The target is glutathione S-transferase from Actinomycetes.

Target sequence: MSRIYHLAEPADWAAAQRSGAYRISTRGRSLEDEGFIHASDEHQWPVVRRSFYADVAGDLLLLEIDPDLLSHQVIREVGNPETGEEFPHIYGPITPGAVVAVRTIRAPHDGVGQPAAPVG

Starting nanobody (VHH), numbered sequentially along the chain: QLQLVESGGGLVQAGGSMRLSCAASGTYIAAHMGWHRQAPGKQRELVARINAVSQKYDDSVKGRFTISRDNTKNTVYLQMNSLKVEDTAVYYCAAEWHVRGGPEGVETYWGQGTQVTVSS

This is the structural model for those sequences.
């Protein structure tokens, strides 16, 4: 299956590596709150960054996830009712072993001044 | 555009049963569907919510109400058993879209409501 991506705050990723489970759905909302973890296909994560993380002052981590290594279902569902655009939703915690690459995404995230390519 | 049409409400004696239906007539299936209710003079409150893998219930209805979903008909149901006078309210179907990060990431579409009246 194609890789899927999640923008994570560094503290949350560090905590997940210690606990064995990443439980943040999106900034400010947990897996328990949402019922799933928001993820993106490769072409979607830059738009998610600009749309929802623009005011985050610190760097982000782009988690590259192999869905075949996840213990929980990944279900593609409409995330934008106006356009019908589907996003992968992970219905459970992400185990760190399913994350096959982590790239630092440097602030700012608002698209002003042309965001740099992700640093691998 | 998404339209939600509730049916099945009416008058029922305490201890009785009633089944509410909500047909979604839009193009897309929301990740979450649910039922909320509003009694006279009170705020609208969550009754039950369903997603692709699980259901959640308000404590006041656990064991008495069951939410279910038929994706082939784009329809969600609320089976209400052991009804109490306190269950009297307008019941609203909701479709919840989780389209963004941060606290503003949930957009809710509502039906017109159906009255449920439980007589003693």
């Amino acid at each position: 299956m194609s890789r899927i991506y999640h923008l994570a705050e560094p503290a949350d990723w560090a905590a997940a590596q210690r606990s064995g489970a990443y439980r943040i759905s999106t900034r400010g909302r947990s897996l328990e709150d949402e019922g799933f973890i928001h993820a993106s296909d490769e072409h979607q994560w830059p738009v998610v960054r600009r749309s929802f993380y623009a005011d985050v002052a610190g760097d982000l981590l782009l988690l590259e996830i192999d869905p075949d290594l996840l213990s929980h279902q990944v279900i593609r569902e409409v995330g934008n009712p106006e356009t019908g655009e589907e996003f992968p939703h992970i219905y459970g915690p992400i185990t760190p072993g399913a994350v096959v690459a982590v790239r630092t995404i440097r602030a700012p995230h608002d698209g002003v001044g042309q965001p740099a390519a992700p640093v691998g | 555009q998404l339209q939600l049409v509730e049916s099945g409400g009416g008058l029922v004696q305490a201890g009785g049963s009633m089944r509410l239906s909500c047909a979604a007539s839009g193009t897309y299936i929301a990740a979450h569907m649910g039922w909320h209710r509003q009694a006279p003079g009170k705020q609208r409150e969550l009754v039950a919510r369903i997603n692709a893998v699980s259901q959640k219930y308000d404590d006041s209805v656990k064991g008495r109400f069951t939410i279910s979903r038929d994706n082939t008909k784009n329809t969600v149901y609320l089976q209400m058993n052991s009804l109490k006078v306190e269950d009297t309210a307008v019941y609203y179907c909701a479709a919840e879209w989780h389209v963004r990060g941060g606290p503003e990431g949930v957009e809710t579409y509502w039906g017109q409501g159906t009255q449920v009246t439980v007589s003693s």

All structures and binding effects here are computational predictions that only experiments could confirm.

The first variant is N51Y/V99Y. Binder N51 in CDR2 rests against target Y91, while V99 in CDR3 only grazes target F52 and G79. Predicted affinity falls, and the starting design remains the running best. The variant cannot be placed reliably on the target, so contacts offer no explanation.

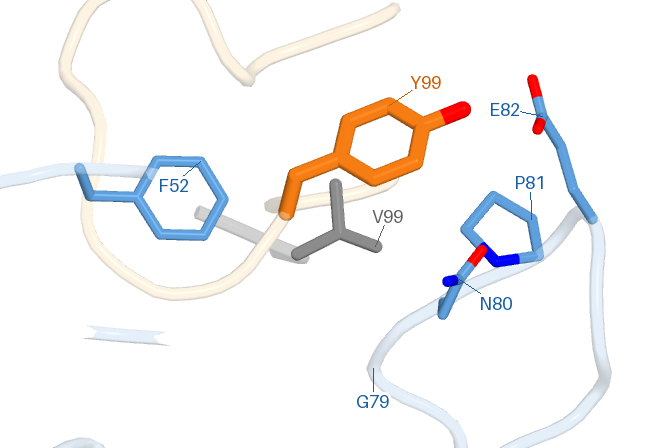
V99Y near target F52, G79 and P81, with the old side chain gray, the new one orange and target residues blue. In every panel, a dashed line is a polar contact in that particular model; the text follows the consensus of the predictions, so the two can differ.

R49K/G102R changes R49 in CDR2, which has no stable contact, and G102 in CDR3, whose backbone hydrogen-bonds to that of target R27. Predicted binding is essentially unchanged, and the edits are not kept. Neither new residue holds a contact, suggesting that this backbone bond contributes little.

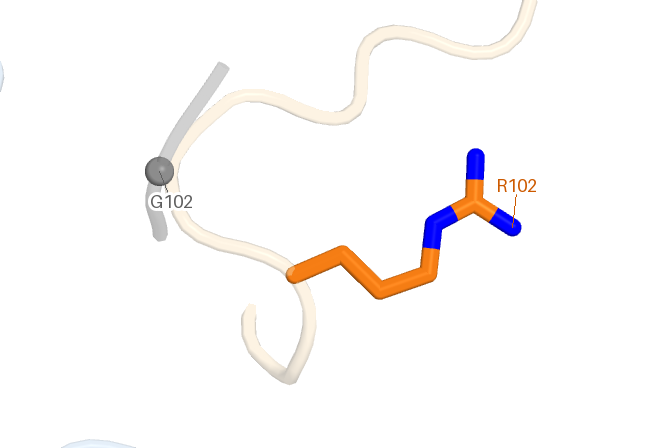
G102R, with the old binder overlaid on the new pose and no target residue close enough to draw.

W97A/R100L replaces two large CDR3 side chains: W97 lies against target V78 and P81, and R100 against target F52. The pair underperforms in silico and is dropped. No dependable pose emerges. Losing the broad tryptophan ring is a plausible cause, but its effect cannot be separated from that of R100L.

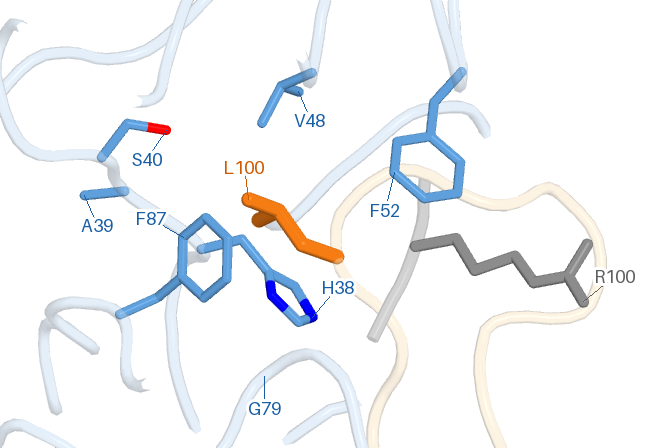
R100L among target H38, V48, F52 and F87.

R100Y alone exchanges the arginine on target F52 for an aromatic residue. Predicted affinity rises, making this the running best. Y100 nestles among target T26, H38, A39, V48 and Y53 and hydrogen-bonds to the backbone of target L7. The backbone of binder V99 also gains a bond to target R29. This partly nonpolar pocket probably suits an uncharged, hydrophobic side chain better than arginine.

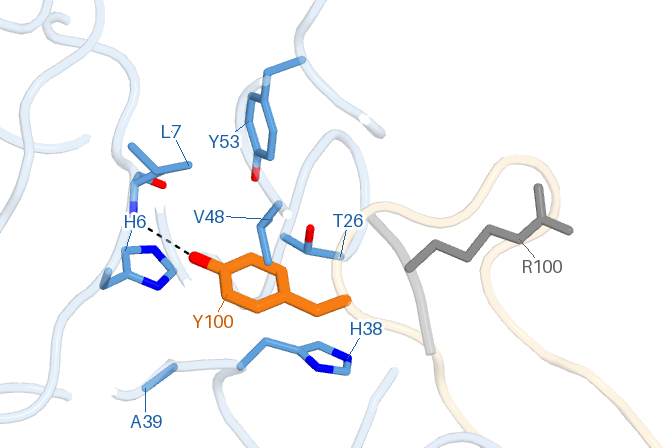
R100Y with target L7, T26, H38, A39, V48 and Y53.

Further along CDR3, G105M/E107I alters a glycine that brushes target R29 and a glutamate with no regular partner. The combination is computed to be favorable, and both edits carry forward. I107 meets target P81, whereas M105 finds no lasting contact. Binder P103 gains target R29, and Y100 loses target Y53. Nonpolar packing on the proline may explain the gain, although neither edit is tested alone.

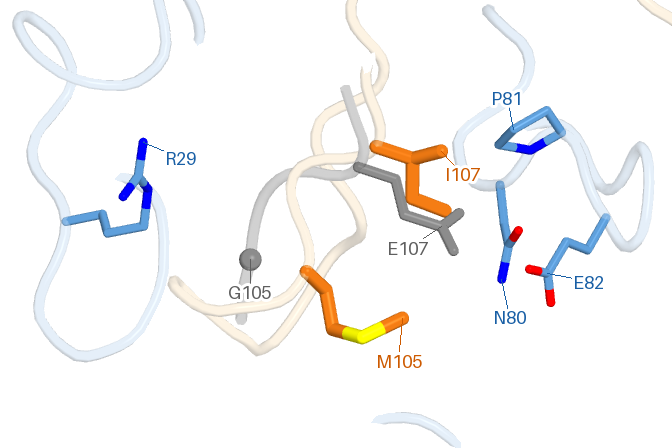
G105M and E107I near target R29, N80, P81 and E82.

In W97Y/H98R, the edits fall on the tryptophan covering target V78 and P81 and on its neighbor H98, which touches and hydrogen-bonds to target E34. Predicted binding is sharply reduced, so the running best stands. Y97 keeps only P81, while R98 forms a salt bridge with E34 and a backbone hydrogen bond to target H38. The pose shifts, and binder Y28 loses target V78 and G84. The new charge pair apparently cannot offset the disturbed packing.

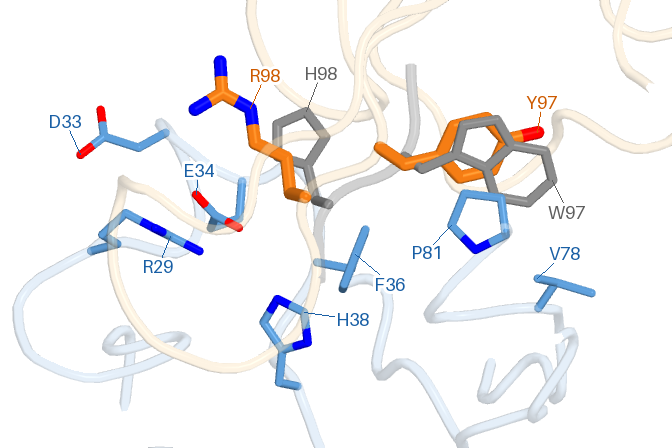
H98R and W97Y with target E34, H38, V78 and P81.

Y28P/G102F removes the CDR1 tyrosine lying across target V78, P81 and G84 and enlarges G102, which now has no stable contact. Predicted affinity falls steeply, and neither edit is kept. P28 holds no contact, and F102 merely skims target S51 and F52. The binder moves, taking N51 and V53 off target Y91. Lost aromatic packing, bulk at 102 or both could be responsible.

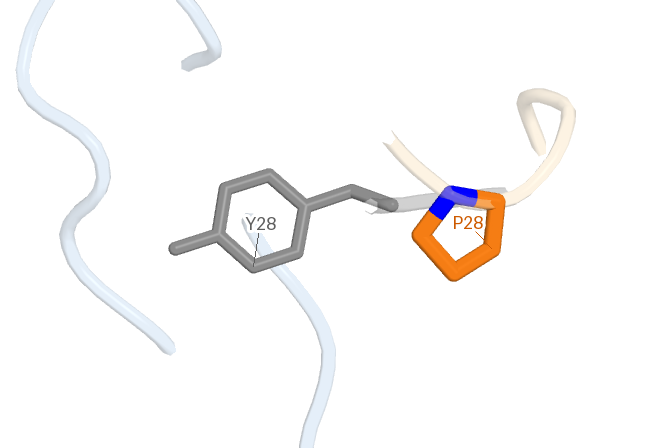
Y28P, with the old binder superimposed on the new pose and no target residue within drawing range.

G102S gives that same glycine a small polar side chain. The edit is computed to be unfavorable and is set aside. S102 reaches target F52, but binder H32 loses target F36, and binder N51 and V53 leave target Y91. N51 bonds instead to the backbone of target E32 and D33. The local contact seems to come at the expense of packing elsewhere.

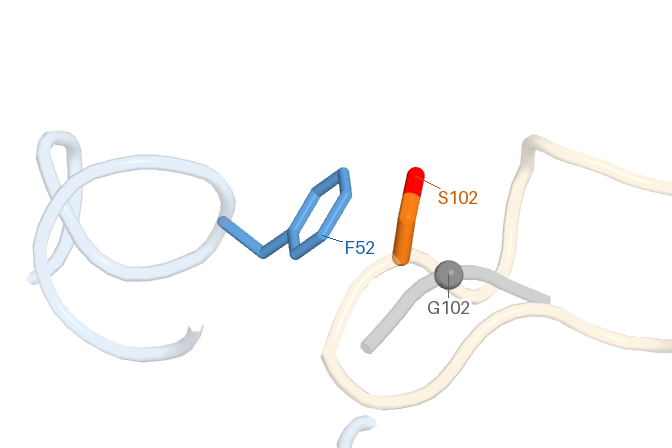
G102S beside target F52.

H98Q replaces the histidine that hydrogen-bonds to target E34. This variant underperforms the running best in silico, so histidine stays. Q98 still touches E34 and bonds through its backbone to target H38, but the E34 hydrogen bond disappears, and binder Y100 loses contact with target F87. Flexible glutamine may reproduce the ring's shape and bonding geometry poorly.

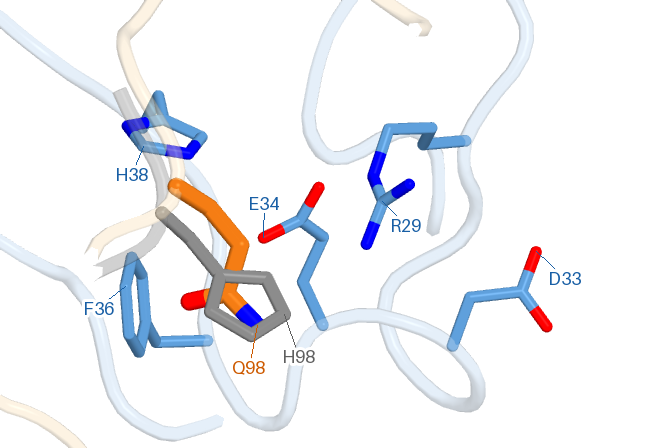
H98Q with target R29, E34, F36 and H38.

A31P/V106D changes a CDR1 alanine resting on target F36 and a CDR3 valine at the fringe of target R29. Predicted binding is improved, and this becomes the running best. P31 contacts target E77 as well as F36, and D106 forms a salt bridge with R29. Binder W97 adds contact with target G79 and a hydrogen bond to the backbone of target V78. Both the wider proline contact and the complementary charge plausibly help.

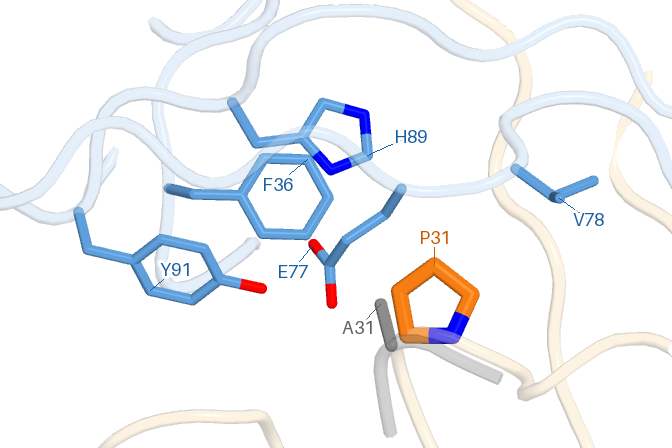
A31P near target F36, E77 and V78.

Next is R49F/G101A. In the running best, R49 hydrogen-bonds to the backbone of target D33, and the backbone of G101 in CDR3 bonds to target T26. The pair is computed to be strongly unfavorable and is discarded. Both bonds vanish, A101 meets target F87, and the pose shifts, costing CDR1 contacts with target F36, E77 and G84. The loop may need glycine's small size or flexibility, though R49F could also be the cause.

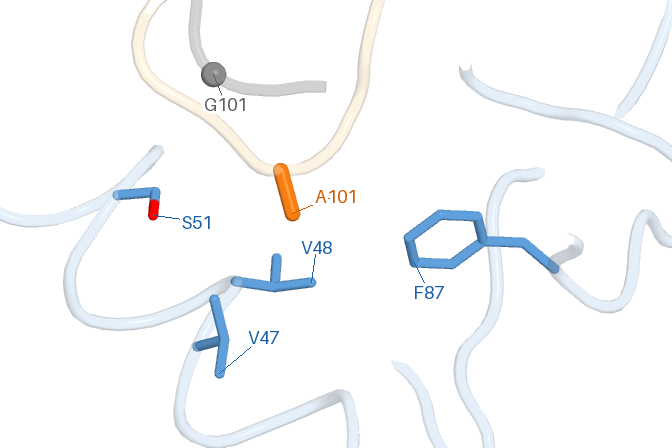
G101A near target V48, S51 and F87, with the old binder overlaid on the new pose.

Y100L puts leucine in place of the tyrosine that fills the pocket around target H38 and V48 and bonds to the L7 backbone there. Predicted affinity holds about level, and Y100 is retained. L100 lies against target V48, F52 and F87 without the L7 bond. Hydrophobic filling therefore seems to matter more here than the tyrosine hydroxyl.

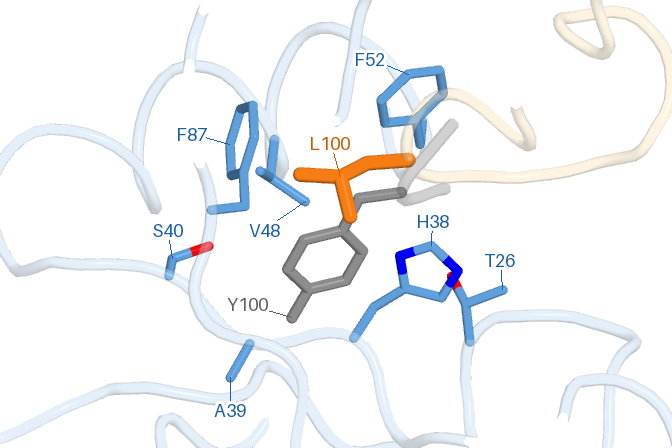
Y100L among target H38, V48, F52 and F87.

A52R/G102S alters a CDR2 alanine on target Y91 and the glycine now lightly touching target T26 and R27. Predicted binding is about the same, leaving the running best in place. R52 keeps Y91, reaches target I75 and forms a salt bridge with target E77, while S102 again meets target F52. Arginine might be offsetting a cost of serine, but the background differs from that of the single G102S edit.

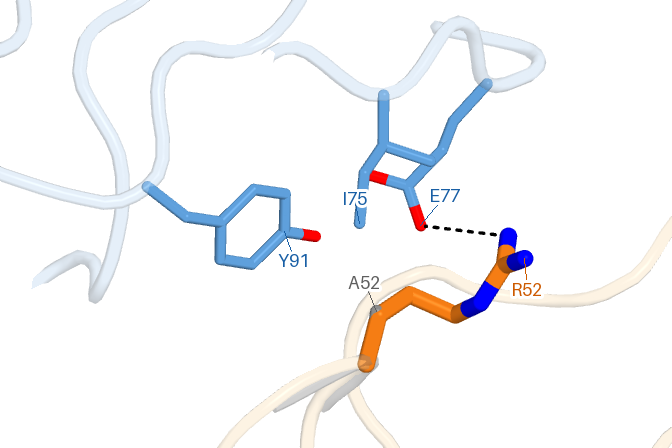
A52R with target I75, E77 and Y91.

W97L/H98E acts on W97, which spans target V78 through P81, and H98, which now hydrogen-bonds to target R29 and E34. The variant underperforms by a wide margin in silico and is dropped. In a shifted pose, L97 retains only P81, and E98 turns to target H38. Leucine probably covers too little of the target loop, and glutamate may be repelled by target E34.

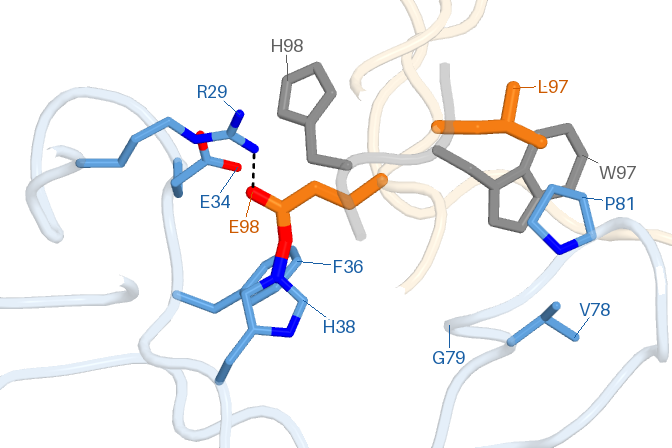
H98E and W97L near target R29, E34, H38, V78 and P81.

G101E/P103K introduces charges at the glycine bonded to target T26 and at a CDR3 proline that skirts target R27 and R29. A large fall in predicted affinity follows, and both edits are rejected. E101 bonds to target N80 instead, K103 has no steady partner, and CDR1 loses contacts as the binder moves. Replacing both glycine and proline likely changes the loop's preferred shape.

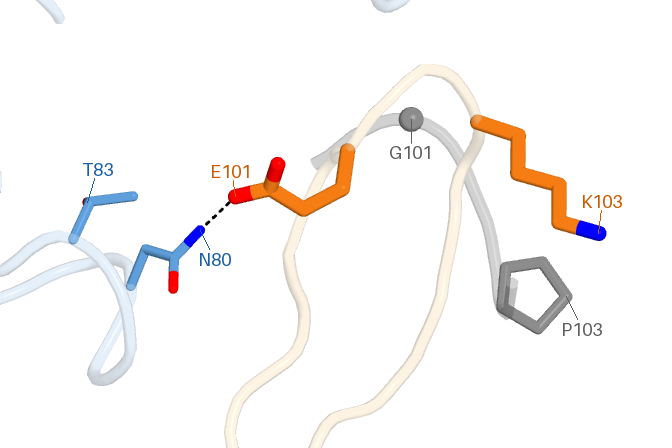
G101E and P103K with target N80 and T83, the old binder laid over the new pose.

G102N/M105G edits the glycine at the edge of target T26 and R27 and restores glycine at 105, where methionine has come to rest on target F52. It outperforms the running best in silico and takes its place. N102 takes over the F52 contact, and G105 makes none. Binder H32 gains a hydrogen bond to target E34 as H98 loses one, and Y100 regains target F87. Serine at 102 also reaches F52 without a predicted gain, so the benefit may lie in the broader rearrangement.

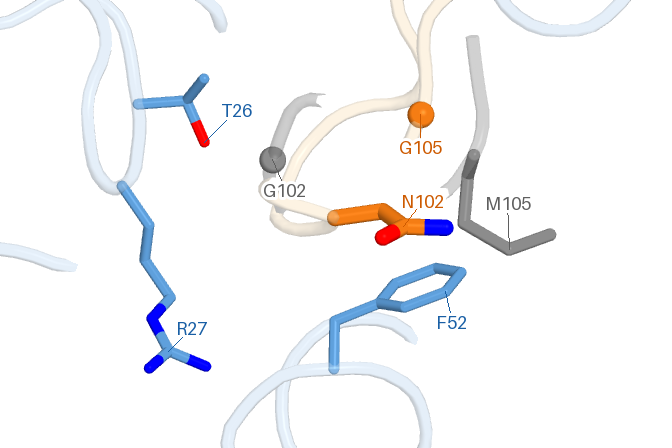
G102N and M105G with target T26, R27 and F52.

Y28F/W97Y exchanges one aromatic residue for another at both positions. Y28 covers target V78, P81 and G84, while W97 touches target G79 and P81 and bonds to the V78 backbone. Predicted binding is greatly reduced, and the running best stays. F28 keeps only V78, and Y97 touches V78 and P81 without the hydrogen bond. Aromatic character alone appears insufficient for at least one of these positions.

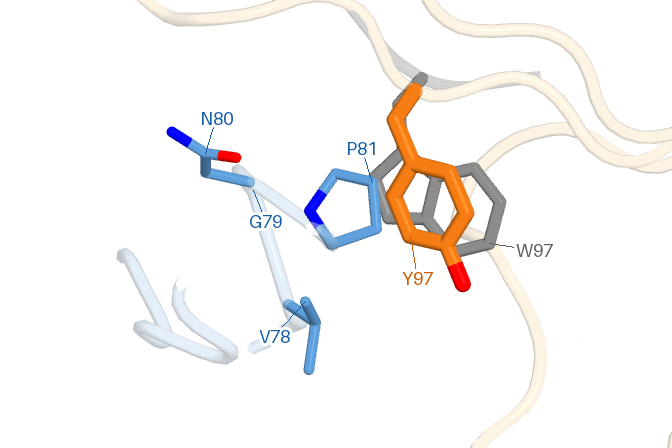
W97Y beside target V78, G79, N80 and P81.

W97Q/N102F replaces that same tryptophan and the asparagine on target F52. Predicted affinity falls markedly, and neither edit carries forward. Q97 touches target P81 and bonds to the backbone of target G79, but F102 makes only glancing contact, and CDR1 loses target F36, E77 and G84. Both the missing indole ring and the bulk at 102 may contribute.

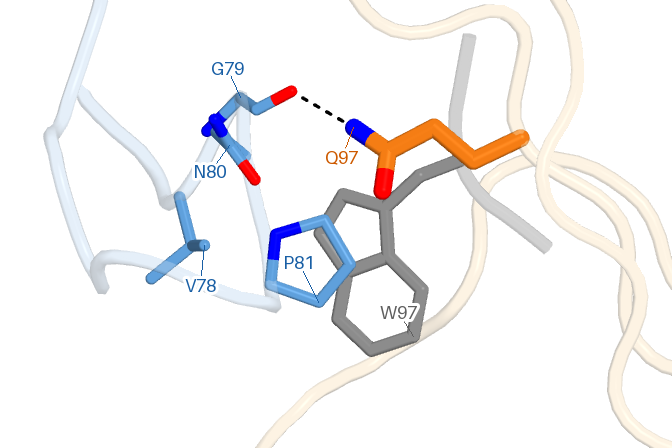
W97Q beside target V78, G79, N80 and P81.

The best design overall is A31P/R100Y/G102N/V106D/E107I, with a confidently modelled interface and predicted binding far better than that of the start.

Its sequence: QLQLVESGGGLVQAGGSMRLSCAASGTYIAPHMGWHRQAPGKQRELVARINAVSQKYDDSVKGRFTISRDNTKNTVYLQMNSLKVEDTAVYYCAAEWHVYGNPEGDITYWGQGTQVTVSS

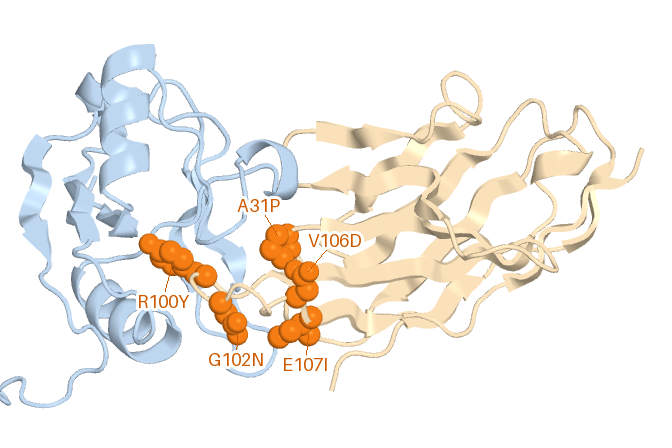
The whole final complex, with the target pale blue, the binder pale orange and side chains that differ from the start as orange spheres.

The predictions favor a binder that covers the target's V78 to G84 segment with Y28 and W97, supported by I107 and Y109 on target P81. At binder position 100 they favor a hydrophobic side chain near target V48 and F87, with tyrosine and leucine performing similarly. Binder P31 and H32 cover target F36, and binder N51, A52 and V53 lie on target Y91. The charged patch of target R29 and E34 suits binder histidines at 32 and 98 and an aspartate at 106. The support for binder P31, N102, D106 and I107 comes only from paired edits.

The predictions disfavor H98Q and G102S as single edits. Every variant that replaces Y28, W97 or G101, or puts phenylalanine at 102, also fares worse, though always with a second edit present. Above all, they favor preserving the shape of CDR3 and the existing packing, since new salt bridges and hydrogen bonds do not rescue any variant whose pose shifts.